# Side-chain changes in a minibinder against a Weeksellaceae DUF4468 protein

The target was a DUF4468 domain-containing protein from Weeksellaceae. Its site spanned strands and neighbouring loops, mixing aromatic and aliphatic side chains with polar and charged ones.

Target sequence: MKARFTIFILFYMILNSFSFAQQKCPDLENELKFQKAKNEELLKENRYYKETLDLLKPIHSVKIDGLQLDITSVVGSKADNTVTVTFMYKNIEVETRSFFQCEQAYFIDPQGNQAQMYEVFVSFNNGIRAENIKPNIPTKATITFKTTETNFPIMRQLKIIVYPKEVMAKQIEAIFENLDVVWK

The starting design, a 90-residue helical minibinder: SPVQRLKDMLLLRLEEMVENPPSPEQKAQAEAHEKEVEGHESGEALDAALAVAAAYVLEEGEAFGIEADQLERLRRAYEAFLKDEARRRQ

Folding the sequences together gives this model.
Amino acid sequence: MKARFTIFILFYMILNSFSFAQQKCPDLENELKFQKAKNEELLKENRYYKETLDLLKPIHSVKIDGLQLDITSVVGSKADNTVTVTFMYKNIEVETRSFFQCEQAYFIDPQGNQAQMYEVFVSFNNGIRAENIKPNIPTKATITFKTTETNFPIMRQLKIIVYPKEVMAKQIEAIFENLDVVWK
Amino acid sequence: SPVQRLKDMLLLRLEEMVENPPSPEQKAQAEAHEKEVEGHESGEALDAALAVAAAYVLEEGEAFGIEADQLERLRRAYEAFLKDEARRRQ
């Protein structure tokens, strides 16, 4: 009689211990399911936005006034609040071009915020003017913008204002679209 | 540099002025300033040539058909040059 009662109490105590452990396990499993479902929803939203942005045609090469301009990188600096565009310009005609000069550039982010050029270098001497542009020799240039926003993934539009080879002619716009921005 | 930026801007404005002068005398004046700016690579001689040419273009550029926004950008570049020149002399 005492042995059967002792076994029953021990078995009852074991059952209660399992009940408490099992109740905590289902609560943690439910929280894990919730977090996984939330993460999957966020991932689906991110894929949707990425696929929508991928439908926007990037334009990073322009031929204008006997020049070819190629955007090679767009790099943001969070520390400096800057975005730096690196491009190559090349005379695609057979004759030496007398000059390339850039005094202005603008960009628009995905939210429609506009920024003006802070600085441009198109020549060896860090000038805004390069002379005697030989045919088919690419030359590196940089444009730096100051920005208040440091989180945008693309430059929706970039305009580089170019002086044409005809000195009397109006300035012309080289327009680039949907350029990827790498933030560092 | 402010020196190089002002030089580059003045060369372009003077080229425009030489191609669209109000008179033969004003063409010759613009050509003389262009040569003076081109003829110096650095130093006090370049600084003097830039100051003289900038004053000329800012005063006379409208008569050659230089647009007001181009003259305003040139004026800002000239002011930056003057600040830089003052700093270099200290």

All structures and binding changes described here were predicted by a computational model, not observed in an experiment.

Binder helix 1 supplied most of the starting interface, lying against target Phe99, Gln101, Glu103, Arg129 and Tyr163, while helix 4 reached target Glu103 and Gln104. Each mutant was made from the running best, initially the starting design, and compared with it. All changes were in the binder.

## Glu19Gly and Arg73Asn

Glu19Gly with Arg73Asn was predicted to bind far worse, and no reliable complex emerged. Glu19 in helix 1 had only grazed target Met168, whereas Arg73 in helix 4 had formed a salt bridge with target Glu103 and a hydrogen bond to Gln104. Asparagine lacks arginine's reach and charge, and glycine can destabilize a helix, so either change could have been responsible.

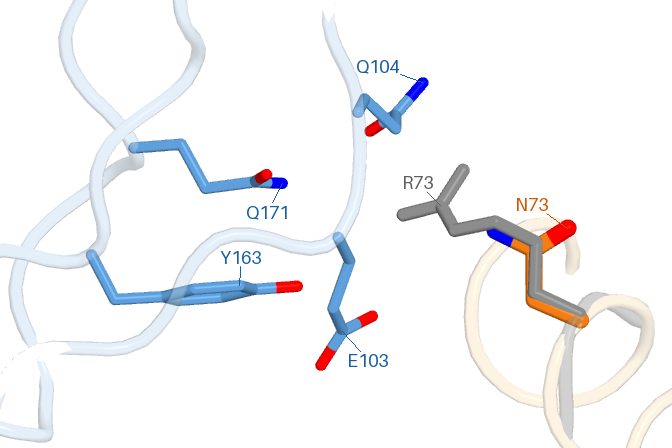
Arg73Asn overlaid on the earlier pose, with the old side chain gray, the new one orange and target residues, including Glu103 and Gln104, blue. Here and below, any dashes link polar atoms that lie close in one sampled model; a bond that most other predictions lack is treated as absent in the text.

## Leu12Gln and Arg73Leu

The mutant combining Leu12Gln and Arg73Leu came out far behind in the prediction. Leu12 in helix 1 had nestled against target Phe99, Gln101 and Tyr163. The changes made that contact polar and removed the charge facing target Glu103. The binder's placement became uncertain, and their effects could not be separated.

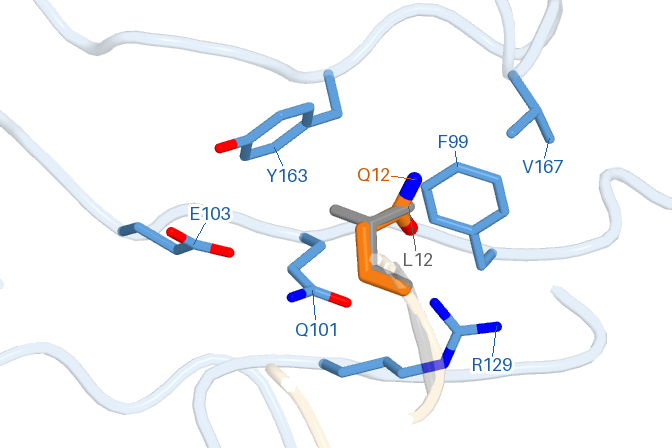
Leu12Gln overlaid on the earlier pose, among target Phe99, Gln101 and Tyr163.

## Arg13Val

With Arg13Val, computed binding went down sharply, leaving no dependable pose. Arg13 in helix 1 had paired with target Glu103 and hydrogen-bonded to Tyr163. Valine's short, branched side chain can do neither and suits helices poorly, which may all have contributed.

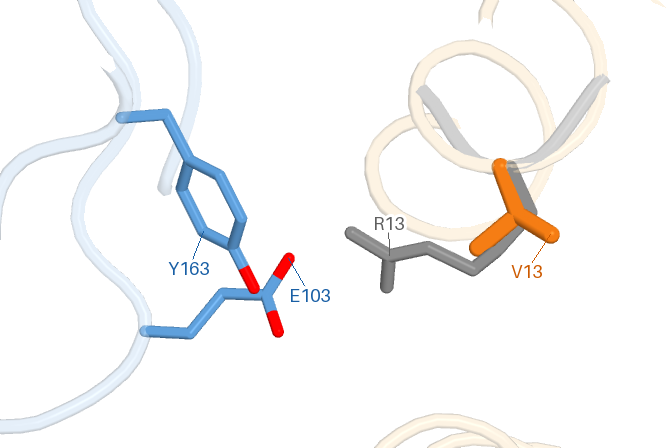
Arg13Val superimposed on the earlier pose beside target Glu103 and Tyr163.

## Arg13Phe

Arg13Phe was far inferior by the score. A phenyl ring could in principle have stacked on target Tyr163, but no convincing complex formed in the model. Bulk apparently could not replace arginine's charge and hydrogen bonding.

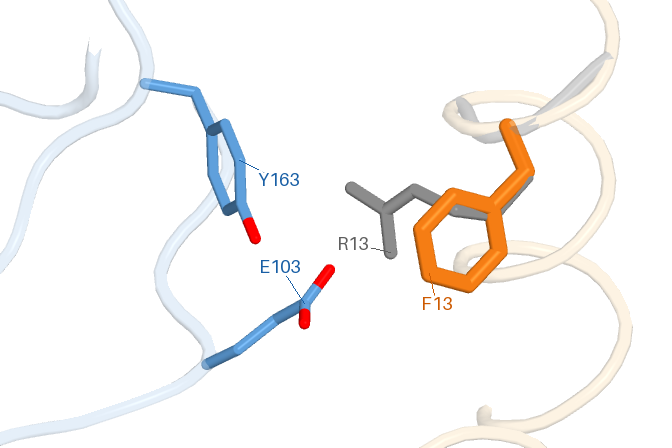
Arg13Phe overlaid on the earlier pose, with target Glu103 and Tyr163.

## Glu19Gln

Glu19Gln left computed binding about the same and was not kept. Glutamate had brushed target Met168, and glutamine lightly touched Val167 and Met168, suggesting that charge mattered little here. Binder Arg13 also lost its salt bridge to target Glu103 without evident cost, so that bridge alone probably did not explain arginine's value.

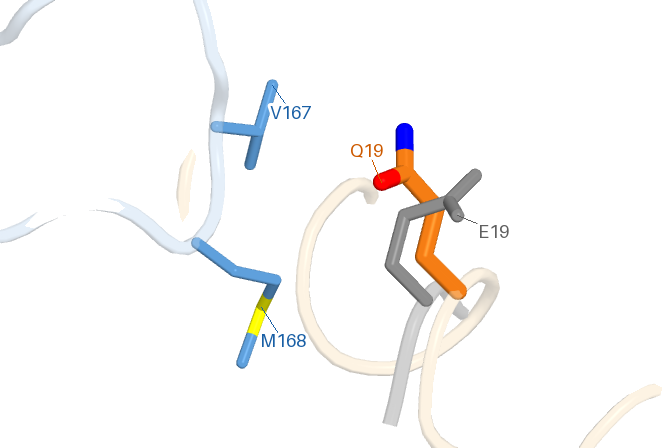
Glu19Gln beside target Val167 and Met168.

## Asp8Tyr

Asp8Tyr was predicted to bind much worse, and the binder could not be placed reliably. Asp8 in helix 1 had made a backbone hydrogen bond with target Gln101, and had lain against Ile128 and Arg129 while hydrogen-bonding to their main chain. A large ring probably could not fit so close to the target's backbone.

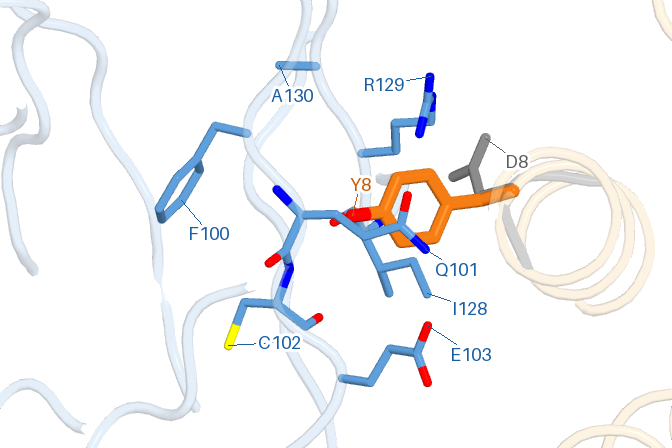
Asp8Tyr superimposed on the earlier pose near target Gln101, Ile128 and Arg129.

## Asp8Glu and Glu15Asp

Together, Asp8Glu and Glu15Asp fell far behind in the prediction, with no trustworthy pose. Both kept their charge but altered their reach. The longer residue 8 may have disturbed the hydrogen bonds to the target's backbone, or the shorter residue 15 may have lost its salt bridge to target Arg129.

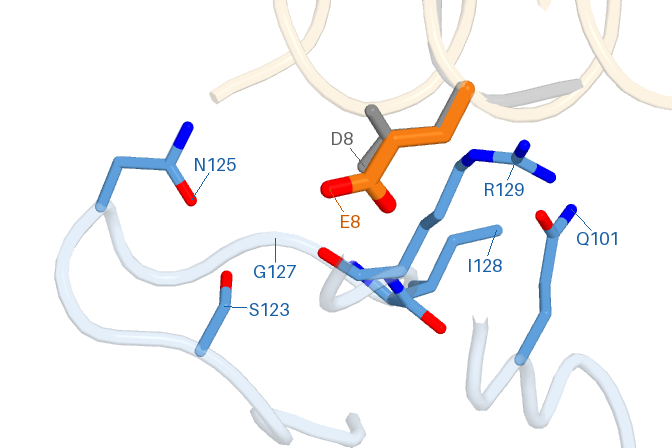
Asp8Glu overlaid on the earlier pose near target Gln101, Gly127, Ile128 and Arg129.

## Arg73Gln

Computed binding dropped steeply with Arg73Gln, and the binding mode became unclear. This time the arginine's contacts with target Glu103 and Gln104 were tested alone. Glutamine can still hydrogen-bond, so positive charge or length was probably what it lacked, as did asparagine and leucine earlier.

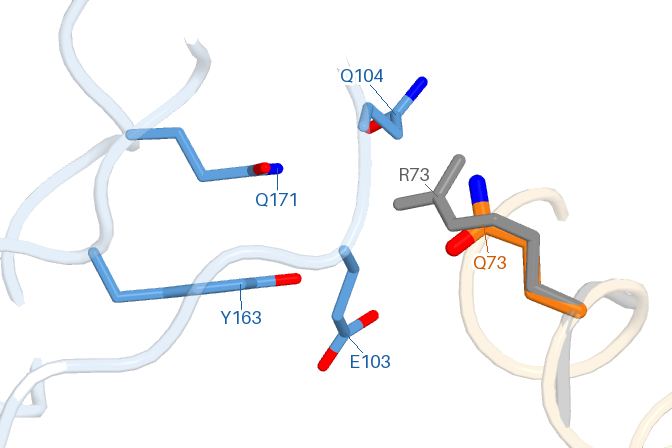
Arg73Gln set onto the earlier pose beside target Glu103 and Gln104.

## Asp8Gln

Asp8Gln was greatly inferior by the score and gave no well-defined complex. Neutral and longer than aspartate, glutamine presumably could not reproduce the hydrogen bonds to the main chain of target Ile128 and Arg129.

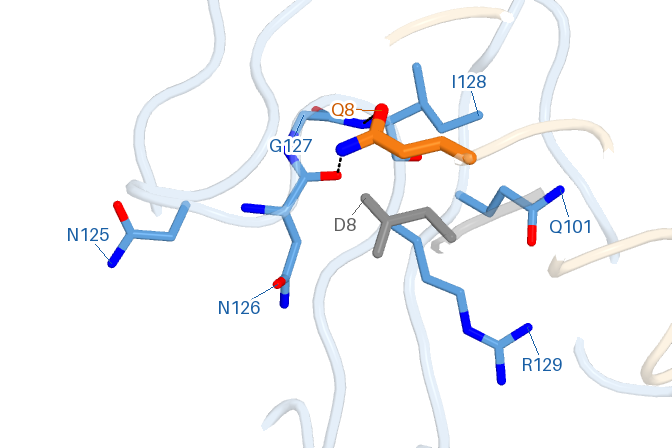
Asp8Gln with target Gln101, Ile128 and Arg129.

## Arg13Tyr

The Arg13Tyr mutant was predicted to bind far worse, with its placement unresolved. Tyrosine offered a hydrogen-bonding group, yet fared like valine and phenylalanine. Together they suggested that a flexible, positive side chain suited the space by target Glu103 and Tyr163.

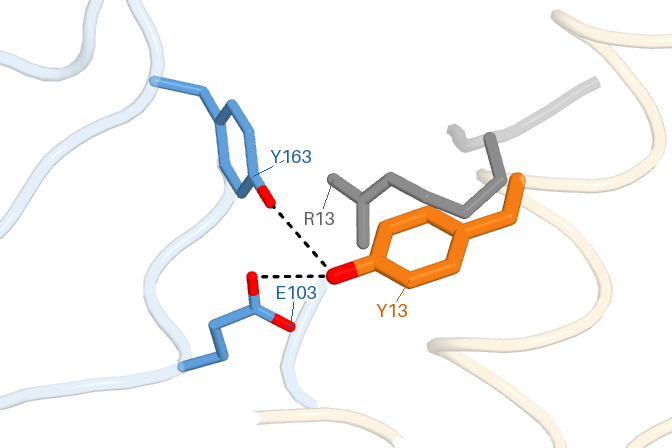
Arg13Tyr next to target Glu103 and Tyr163.

## Glu15Met

Glu15Met came out ahead in the prediction and became the running best. This helix 1 position traded its salt bridge with target Arg129 for packing against Phe99, whose ring suits a flexible, nonpolar partner. Elsewhere, binder Leu11, Ile66 and Gln70 gained contacts with target Arg129, Met168 and Tyr163, respectively, so the benefit may have been spread across the interface.

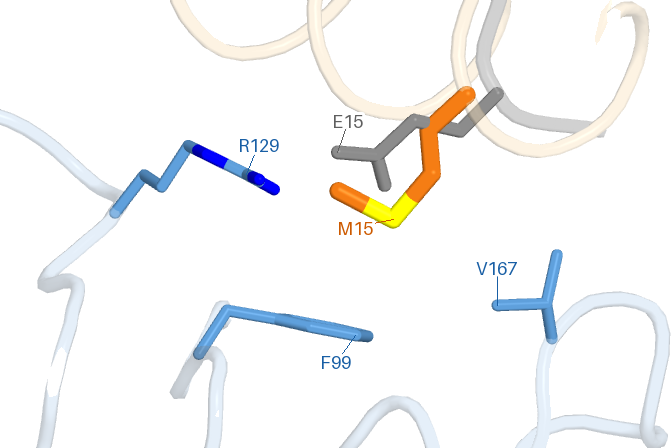
Glu15Met among target Phe99, Arg129 and Val167.

## Asp8Trp

Asp8Trp sent computed binding far below that of the new running best, and no credible pose remained. The bulky indole was unlikely to fit where aspartate had met the backbone of target Ile128 and Arg129. Every replacement tried here was larger than aspartate, consistent with a tight space.

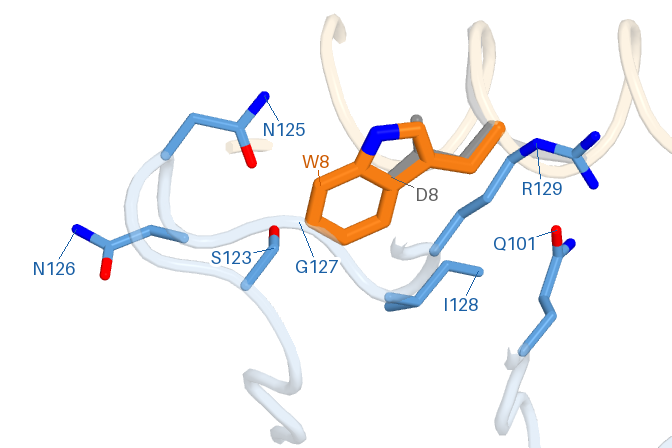
Asp8Trp overlaid on the earlier pose near target Gln101, Ile128 and Arg129.

## Glu38Arg

Glu38Arg was predicted to bind far better and joined Met15 in the running best. Glu38 in helix 2 had sat close to target Glu131, another negative charge. Arginine turned that likely repulsion into a salt bridge. This apparently outweighed its own proximity to the positive target Arg129, along with the loss of binder Arg13's bridge to target Glu103 and some packing by binder Arg13 and Ile66.

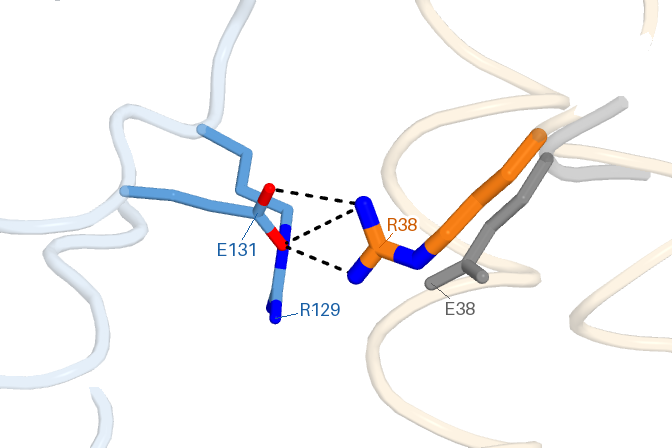
Glu38Arg with target Arg129 and Glu131.

## Leu11Val and Leu12Arg

Leu11Val with Leu12Arg was far inferior by the score. Valine kept the contact that Leu11 had made from helix 1 to target Arg129. Arg12 gained a hydrogen bond to the backbone of target Val167, but lost Phe99 and brought positive charge near Arg129. Binder Arg73 also lost its bridge to target Glu103. Position 12 seemed the likelier cause, although neither change was tested alone.

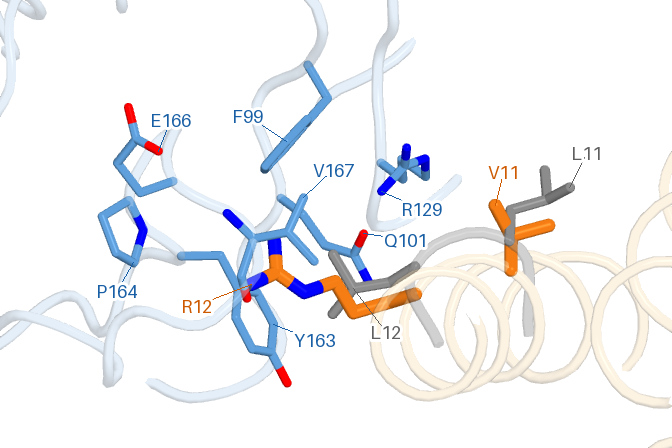
Leu11Val and Leu12Arg among target Phe99, Gln101, Arg129, Tyr163 and Val167.

## Leu12Asn

Computed binding went down with Leu12Asn. Asparagine still touched target Gln101 and added a hydrogen bond to Arg129, but no longer packed against Phe99 or Tyr163. Binder Leu11 also lost its contact with target Arg129. Regained contacts at binder Arg13 did not make up the difference, suggesting that leucine's nonpolar fit against the rings mattered more.

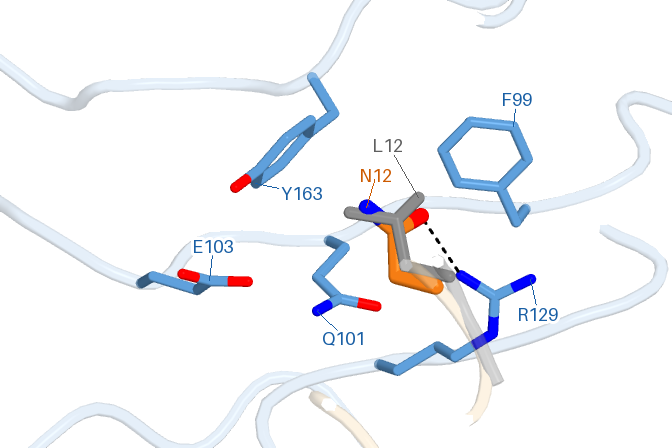
Leu12Asn with target Phe99, Gln101, Arg129 and Tyr163.

## Glu19Gln alongside Met15 and Arg38

In this background, Glu19Gln came out about level in the prediction, and the running best stood. Both side chains rested against target Val167, a contact that needs no charge. A hydrogen bond gained between binder Arg73 and target Gln104 brought no clear advantage.

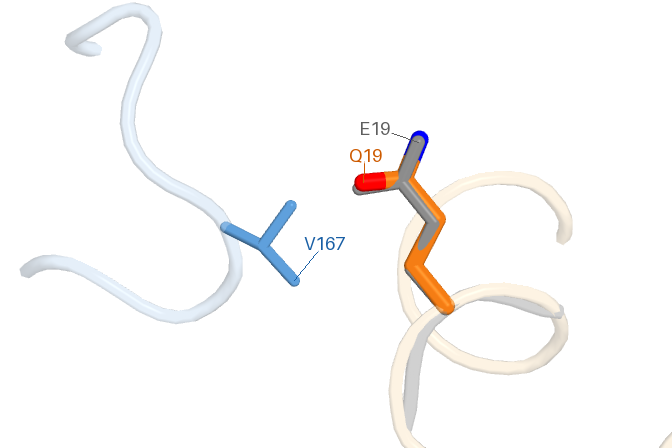
Glu19Gln beside target Val167.

## Gln70Asp

Gln70Asp was predicted to bind about as well as the running best and was not carried forward. Aspartate kept this helix 4 position's hydrogen bond to target Tyr163 and added one to Gln171, while binder Met9 and Arg13 gained contacts. Its negative charge lay near target Glu103, however, which may have cancelled those gains.

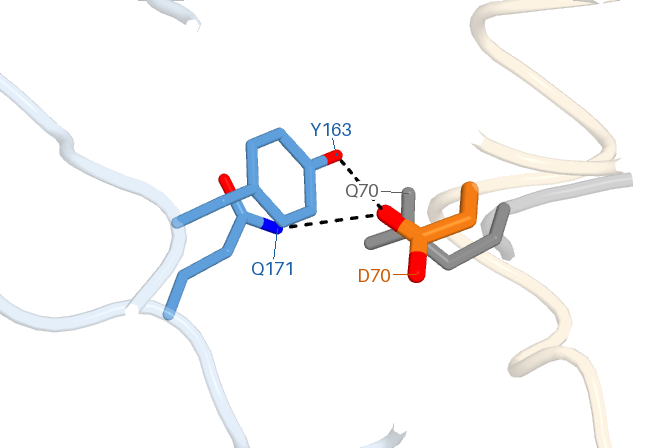
Gln70Asp with target Tyr163 and Gln171.

## Met15Glu and Gln70Glu

Met15Glu with Gln70Glu was superior by the score and became the running best. The restored Glu15 gave up target Phe99 and recovered its salt bridge to Arg129, despite lying near Glu131. Glu70 kept the hydrogen bond to target Tyr163 and also packed against it. Binder Gln4 and Met9 gained contacts with target Asn125 and Ile128, respectively, while binder Arg13 lost its hydrogen bond to target Tyr163. Neither change was isolated in this background, so the gain belonged to the pair.

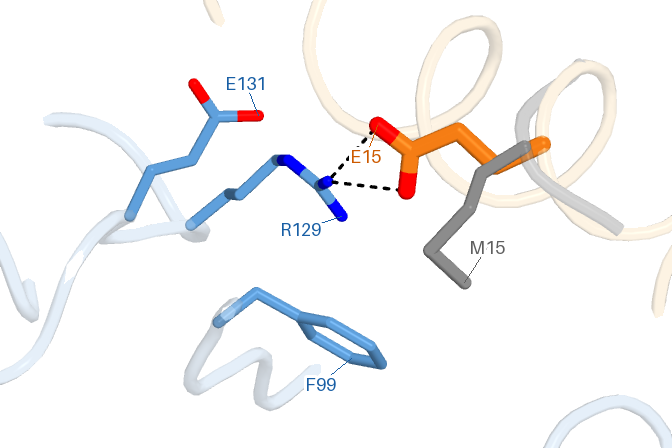
Met15Glu among target Phe99, Arg129 and Glu131.

## The final design: Glu38Arg and Gln70Glu

The overall best design: SPVQRLKDMLLLRLEEMVENPPSPEQKAQAEAHEKEVRGHESGEALDAALAVAAAYVLEEGEAFGIEADELERLRRAYEAFLKDEARRRQ

It differed from the start only by Glu38Arg and Gln70Glu, since position 15 had returned to glutamate. It was predicted to bind far better than the starting design, with a confidently modelled interface.

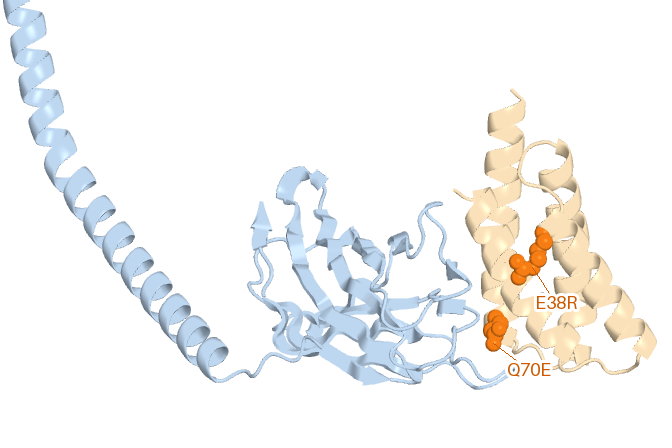
The final complex, with the target pale blue, the binder pale orange and the side chains from Glu38Arg and Gln70Glu as orange spheres.

## What this target wants from a binder

The predictions favored an interface built on binder helix 1. It needed a short aspartate at position 8 against the backbone of target Ile128 and Arg129, and a nonpolar leucine at 12 against target Phe99 and Tyr163. Long, positive arginines were preferred near target Glu103, both at binder position 13 and at 73 in helix 4. Another arginine, at 38 in helix 2, faced target Glu131 and gave the largest predicted gain from a single change.

Other binder positions allowed more choice. Position 19 accepted glutamate or glutamine, and position 70 hydrogen-bonded to target Tyr163 as glutamine, aspartate or glutamate. Position 15 could meet target Phe99 as methionine or Arg129 as glutamate, the latter coming out ahead in combination with binder Arg38 and Glu70.

The predictions argued against larger side chains at binder position 8, polar or charged ones at 12, neutral ones at 13 or 73, and a negative charge at 38.